Student: The target is the FlgN protein from Lachnospiraceae.

Target sequence: MDHYTEFISLIHDFIDLFRSLTTVEQQKLDAAVANDLSILEDCMKKEQAFVLRLRGLEQQRDTLQRKLKMKDLKFREILSRVPDEVKEELTPLFQELSEKVRIFQSINASAQDAISVNLHKIQSVLNSGQPDAGVYSASGTNKPDETHFTNRFV

Starting nanobody, numbered sequentially: EVQLVESGGGLVQPGGSLRLSCAASGFTFSFAIMAWFRQAPGKEREGVSGIEIFPGTTYYADSVKGRFTISSDNAKNTVYLQMNSLRPEDTAVYYCARIREIKGGIIRPSEAIYWGKGTLVTVSS

A model of the two together, with the target as the first chain:
């Protein structure tokens, strides 16, 4: 099996991961806005599992890029180093992955903001039942003074 | 709670180097876009460099391109800014931030959702 085929498959795995993760993140945002703390907690647990899966895929990426003599190369640099037929296949996949990641990152930032607005209620529930549930906070200590609206209501 | 703790600032002569660090906690680091900003006295805060932690894409302001390198250690939830060939014009308080997005390759203060306290870099004889 050639290592380019494995690498292409890995990029598909990243795309699938971020598609699933975006679905969970949208549910997390909706739950945060609705103050549905049970659903919010479930989404956070699912998110933690996806973080572990992402770390595993990143280890596979590092291993494959080393085998391909492309250690530490960014995606754009990879396209300049691969055969033309591989470049033609990877180009649309990298574009799709980049789009999926940007969409996810925007929703994640929005979910974090929504959780920050309701910090006292959310922290009370999370702290009382789940010591391992990620740490989410609306820190009023965000610096510098151009911090967002959440700092002004504490 | 979100914390961004910068370190590594100091006094350095022109042509010298410094490495800034930003230890992050309170959010899933792999999901973040992280950036360094700086603010010189009497000037507005400006974007210096940014990184999408995944997939590792980096961005630089034109004024620092080729001299500064942003990187991350995801196992340590830490972002670095290696600053080489420093000039007096680089003197500023440097801030680590988590930002929502980098639109058009430009790192804007209005996109920051969390800020660090800053670390002072002075480039002077």
């Amino acid at each position: 099996m050639d290592h380019y085929t494995e690498f292409i498959s890995l990029i598909h795995d990243f795309i699938d991961l971020f598609r699933s993760l975006t679905t969970v993140e949208q549910q997390k945002l909706d739950a945060a806005v609705a103050n549905d703390l049970s659903i919010l907690e479930d989404c956070m647990k699912k998110e933690q599992a996806f973080v572990l899966r992402l770390r595993g895929l990143e280890q596979q990426r590092d291993t494959l890029q080393r085998k391909l003599k492309m250690k530490d190369l960014k995606f754009r640099e990879i396209l300049s180093r691969v055969p033309d037929e591989v470049k033609e296949e990877l180009t649309p996949l990298f574009q799709e992955l980049s789009e999926k990641v940007r969409i996810f990152q925007s929703i994640n930032a929005s979910a974090q903001d929504a959780i920050s607005v309701n910090l006292h209620k959310i922290q009370s529930v999370l702290n009382s039942g789940q010591p391992d549930a990620g740490v989410y906070s609306a820190s009023g200590t965000n610096k510098p003074d151009e911090t967002h609206f959440t700092n002004r209501f504490v | 709670e979100v914390q961004l703790v910068e370190s590594g600032g100091g006094l350095v002569q022109p042509g010298g180097s410094l490495r800034l660090s930003c230890a992050a906690s309170g959010f899933t680091f792999s999901f973040a876009i992280m950036a360094w900003f700086r603010q010189a006295p009497g000037k507005e805060r400006e974007g210096v460099s940014g990184i999408e932690i995944f997939p590792g894409t980096t961005y630089y302001a034109d004024s620092v391109k080729g001299r500064f390198t942003i990187s991350s250690d995801n196992a340590k939830n830490t972002v670095y800014l290696q600053m080489n060939s420093l000039r007096p014009e680089d003197t500023a308080v440097y801030y680590c931030a988590r930002i929502r997005e980098i639109k058009g390759g430009i790192i804007r203060p209005s996109e920051a959702i969390y800020w660090g306290k800053g670390t002072l870099v002075t480039v002077s004889s």

Every structure and outcome here reflects a computer prediction of the interface, not a measurement.

The first step makes F31Y in the binder's CDR1 and F54W in CDR2. F31 rests against target L21, E47, V51, F104 and N108, while F54 sits among target F14, F18, L54, E58, L97 and V101. What happens?

Tutor: The ranking is essentially unchanged, so the parent sequence, our best so far, stays. The binder docks differently, though: Y31 meets target D16, L17, S20, F50 and R53, and W54 meets target S20, T23, V24 and F50. The larger rings may fit the original site poorly.

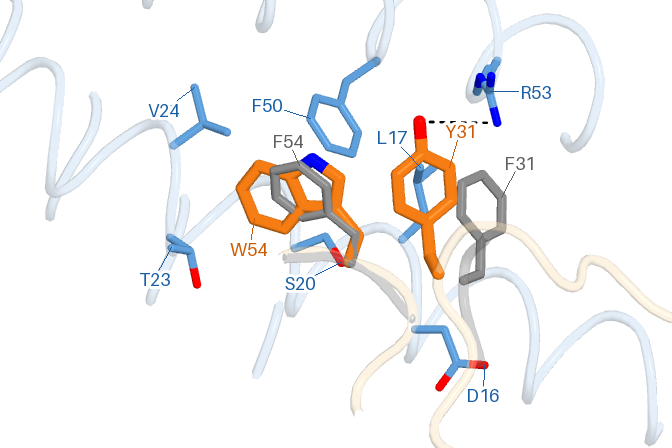
F31Y and F54W near target L17, S20 and F50, with the old binder laid onto the new pose, old side chains gray, new ones orange and target residues blue. Dashes in these pictures mark polar contacts in a single prediction; the discussion ignores those that don't recur across predictions.

Student: What about R98Y and Y114T in CDR3? R98 hydrogen-bonds to target N108, and Y114 touches target Q112 and hydrogen-bonds to S116.

Tutor: That variant ranks lower. In a shifted pose, Y98 keeps the bond to target N108, but T114 makes no lasting contact, and binder F31 trades target N108 for L54. Threonine may be too short to replace tyrosine, though either substitution could be responsible.

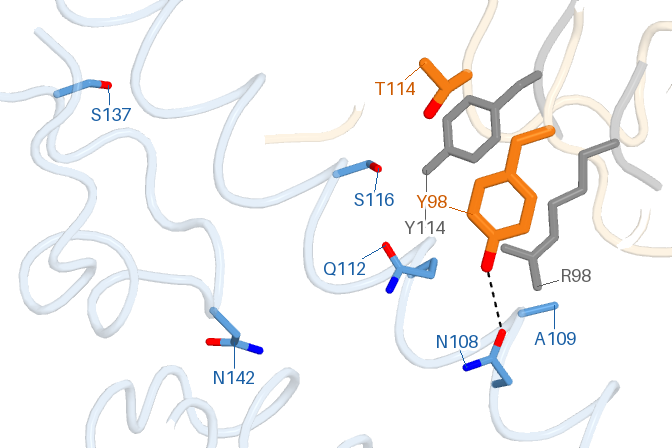
R98Y and Y114T with target N108, Q112 and S116.

Student: Suppose F31L comes with I33H. F31 lies in the patch around target L21 and F104, and I33 leans on target Q105.

Tutor: Predicted binding is much weaker, and the binder cannot be placed reliably. Leucine may fill less of the ring's space, while histidine makes a nonpolar contact more polar.

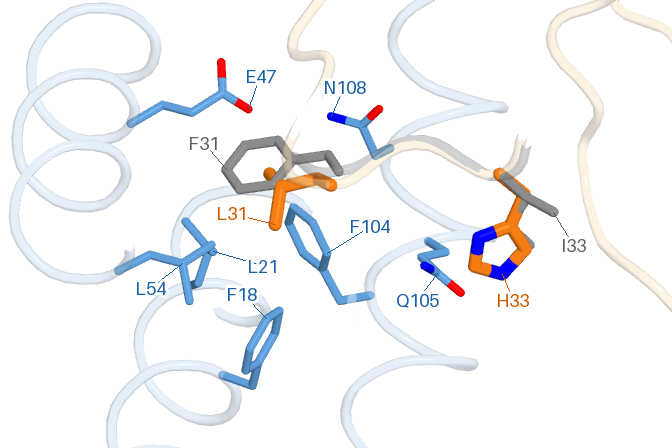
F31L and I33H laid onto the earlier pose, near target L21, F104 and Q105.

Student: And A32E with I33G? A32 only grazes target Q105, the residue I33 rests on.

Tutor: This pair is computed to be highly unfavorable. No dependable pose emerges, but glycine removes a packing side chain and glutamate adds bulk and charge, so either could disturb CDR1.

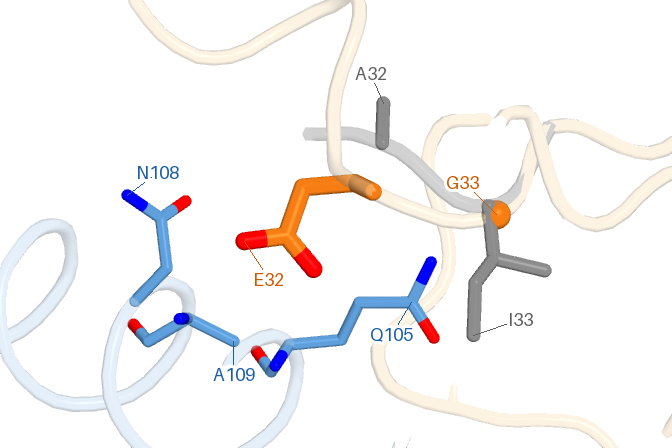
A32E and I33G overlaid on the earlier pose, beside target Q105, N108 and A109.

Student: How does F31L fare with I33R? Again, the old residues contact the target's L21 and F104 patch and its Q105.

Tutor: It ranks far lower, with no clear docking arrangement. Both variants containing F31L do badly, which suggests the ring matters, but both also replace I33, so leucine alone cannot be blamed.

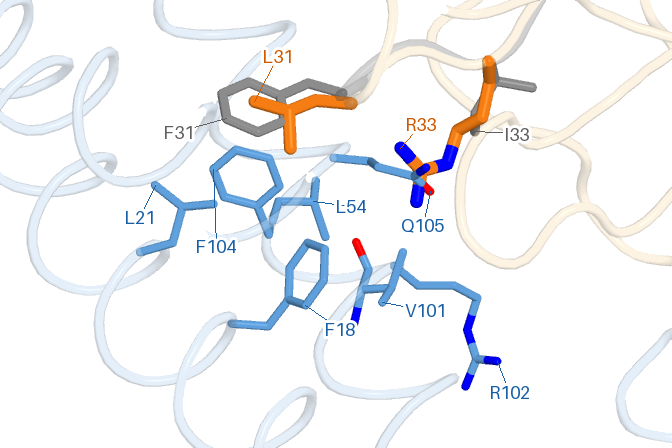
F31L and I33R laid onto the earlier pose, with target L21, R102, F104 and Q105.

Student: The next step pairs S30H with R100M. S30 brushes target L54, while R100 lies against target A109 and forms a salt bridge with D113.

Tutor: The pair is predicted to diminish binding sharply. The new contacts are uncertain. Methionine is long and flexible but uncharged, so losing the salt bridge is a plausible cause.

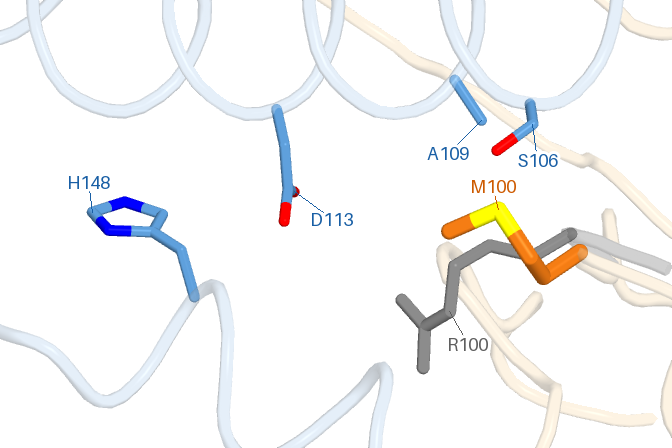
R100M with target S106, A109 and D113.

Student: What of G26F and I113N? G26 has only a glancing contact with target Q112, and I113 sits against target A109.

Tutor: They are predicted to be harmful, and the pose is unresolved. Polar asparagine may suit alanine's methyl group less well, or replacing glycine may strain the start of CDR1.

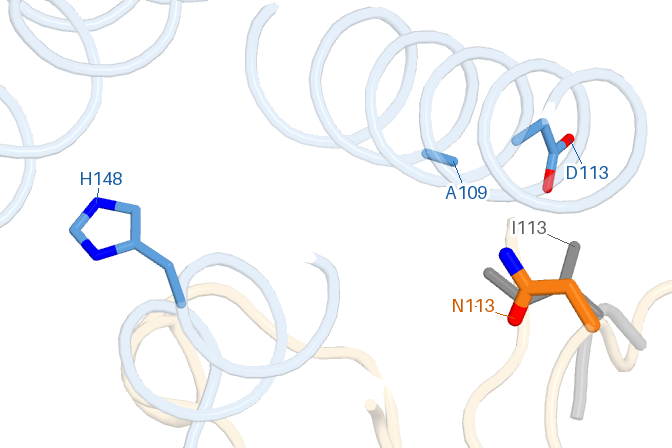
I113N beside target A109, D113 and H148.

Student: Then come F54I and G56L. F54 occupies the largely hydrophobic pocket around target F14, F18, L97 and V101, and G56 just reaches target K74.

Tutor: The design ranks much lower and has no trustworthy pose. Isoleucine is hydrophobic too, but may not fill the pocket as a flat ring does. Leucine could also restrict a turn that needs glycine's flexibility.

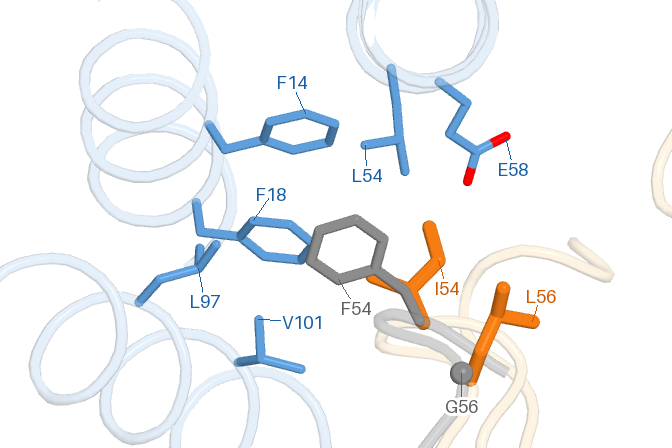
F54I and G56L with target F14, F18, L97 and V101.

Student: How does S30T with R100L compare with the parent sequence? S30 skims target L54, and R100 contacts target A109 and pairs with D113.

Tutor: It ranks lower, though less severely than S30H with R100M. The pose is again uncertain. Both variants remove the charge facing target D113, which may explain the direction, but the contacts don't explain the difference in size.

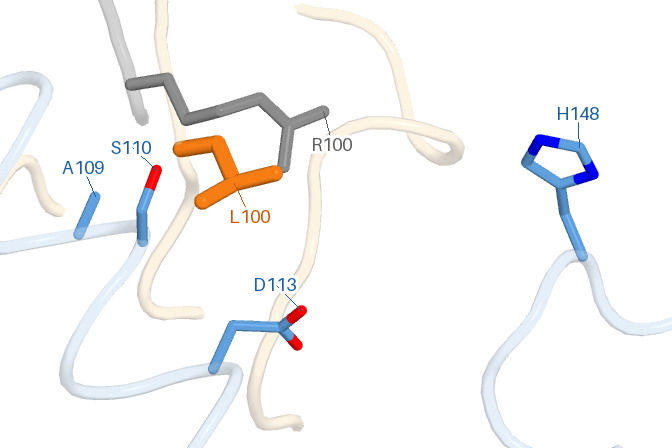
R100L near target A109, S110 and D113.

Student: What if I33V shortens the residue on target Q105, and F54R replaces the ring among target F14, F18, L97 and V101?

Tutor: Predicted binding is far weaker, with no convincing placement. Burying a charge among nonpolar side chains is usually costly, so arginine is a plausible cause, although valine's effect isn't separated from it.

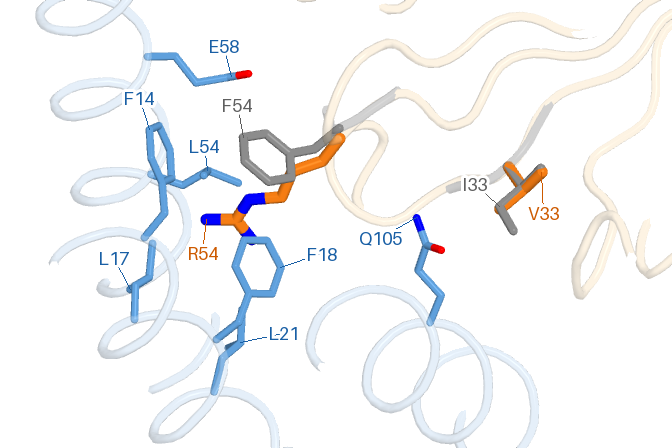
I33V and F54R laid onto the earlier pose, with target F14, F18 and Q105.

Student: How about R98L and Y114L? R98 hydrogen-bonds to target N108, and Y114 contacts target Q112 and S116.

Tutor: That is computed to be unfavorable, and the binder's position is unclear. Leucine side chains cannot form hydrogen bonds, so they probably suit this polar stretch less well.

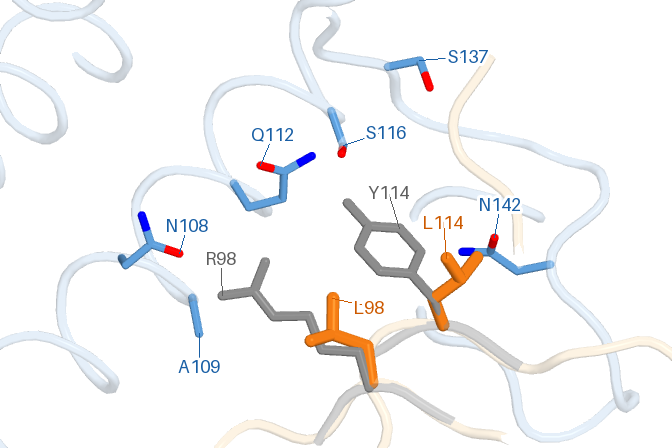
R98L and Y114L overlaid on the earlier pose, near target N108, Q112 and S116.

Student: Next are I99L and K103R in CDR3. Neither old residue touches the target consistently.

Tutor: This variant ranks higher and becomes the parent sequence. Neither new residue makes a steady contact, but the pose shifts and binder G56 gains a backbone hydrogen bond to target K74. The effect may be indirect, through loop shape, and cannot be assigned to either substitution.

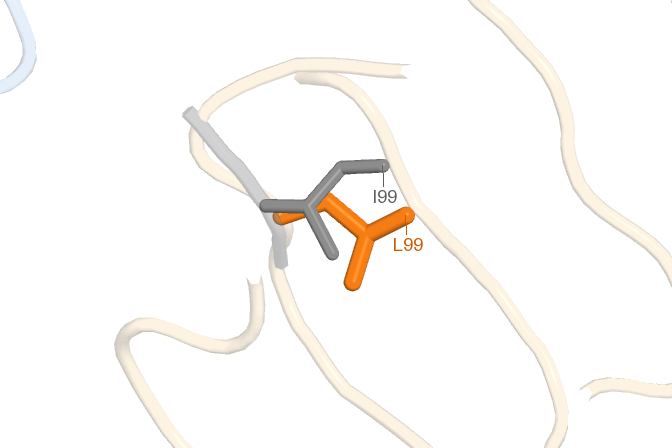
I99L, with no target residue close enough to be drawn.

Student: On that background, what do F31K and G56W do? F31 still lies by target L21, E47 and F104, and G56 has its bond to target K74.

Tutor: They are predicted to be very harmful, leaving no reliable pose. Lysine brings charge into a largely nonpolar patch, despite target E47 nearby, and tryptophan may crowd CDR2.

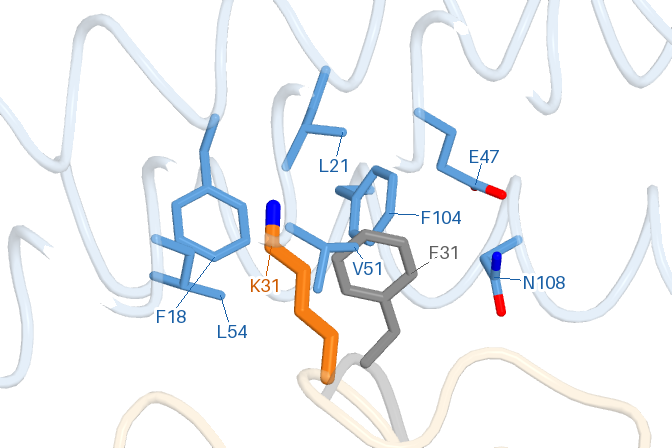
F31K laid onto the earlier pose, among target L21, E47, V51 and F104.

Student: And P55M with I106R? P55 touches target F75 and has a backbone hydrogen bond to R61, while I106 has no regular partner on the target.

Tutor: Together they are predicted to boost binding greatly, and both join the parent sequence. M55 reaches target F75, L97, S98 and V101, while R106 makes no lasting contact. As the pose shifts, binder E52 gains a salt bridge to target R102, and binder A32 a backbone hydrogen bond to target Q105. Binder F54 exchanges target E58 for F75, and the bond to target K74 disappears. Methionine probably extends the hydrophobic packing beside F54, though R106 may contribute indirectly.

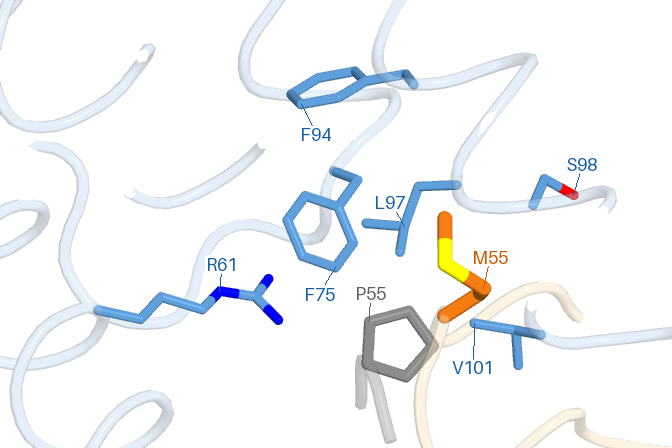
P55M with target R61, F75, L97, S98 and V101.

Student: What follows from M55V and R100T? M55 has those contacts, and R100 now touches target A109, hydrogen-bonds to S110 and pairs with D113.

Tutor: Predicted binding is much weaker. V55 keeps target F75, S98 and V101 but loses L97, and T100 keeps only target A109. In the shifted pose, binder F54 also leaves target F75, and binder Y59 loses a hydrogen bond to target R102. Shorter reach and the missing charge are both plausible causes.

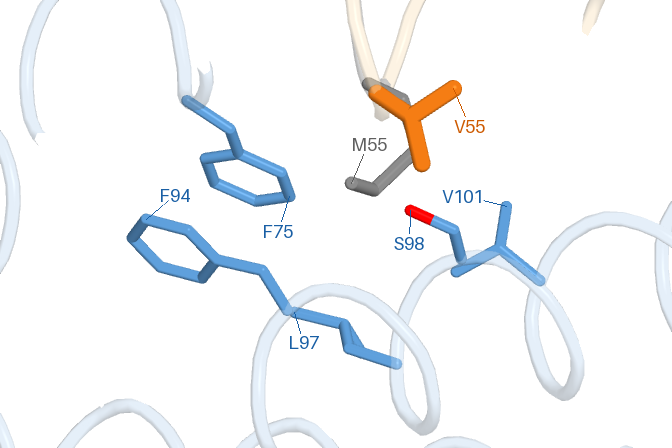
M55V beside target F75, L97, S98 and V101.

Student: What about F31N and E52Q? F31 sits by target L21, V51 and F104, and E52 forms the salt bridge with target R102.

Tutor: The variant ranks far lower, and its contacts cannot be read with confidence. Asparagine gives up the aromatic surface and glutamine the negative charge, and either loss could matter.

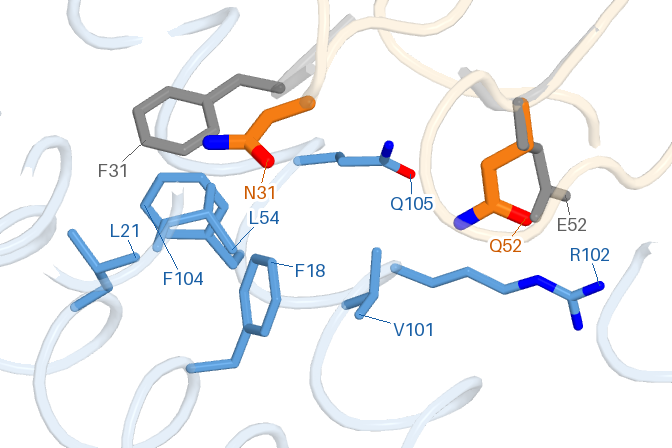
F31N and E52Q laid onto the earlier pose, near target L21, R102 and F104.

Student: Which design is best overall?

Tutor: The one carrying P55M, I99L, K103R and I106R. It ranks far higher than the start, and its interface is predicted with confidence.

Its sequence is: EVQLVESGGGLVQPGGSLRLSCAASGFTFSFAIMAWFRQAPGKEREGVSGIEIFMGTTYYADSVKGRFTISSDNAKNTVYLQMNSLRPEDTAVYYCARLREIRGGRIRPSEAIYWGKGTLVTVSS

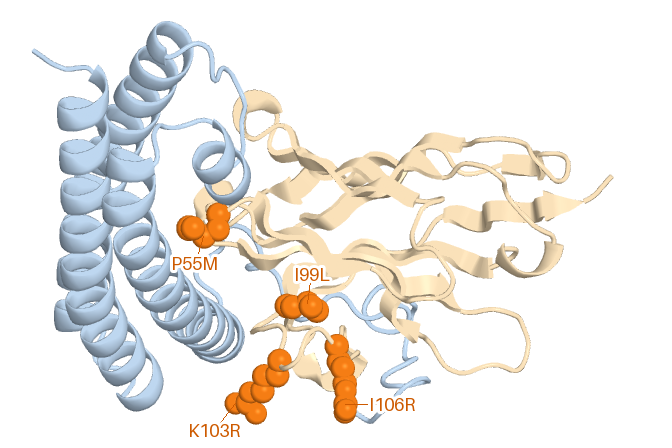
The whole final complex, with the target pale blue, the binder pale orange and side chains that differ from the start as orange spheres.

Student: So what does this target want from a binder?

Tutor: The predictions favor a hydrophobic center pressed against the target's helices. Binder F31 covers target L21, V51 and F104, and binder F54 sits among target F14, F18, F75, L97 and V101. Beside it, a long, flexible methionine at binder position 55 reaches target F75 and L97.

Around that center, they favor matched charges and hydrogen bonds: binder E52 and Y59 with target R102, binder R100 with target S110 and D113, and binder R98 with target N108. Binder I33 and I113 add nonpolar packing against target Q105 and A109, respectively.

They argue against smaller or charged replacements for the two phenylalanines, neutralizing binder E52 or R100, and adding bulk at binder G56. Enlarging both rings moves the binder without a predicted gain. Since every step changes two residues, the advice on any single position remains an inference.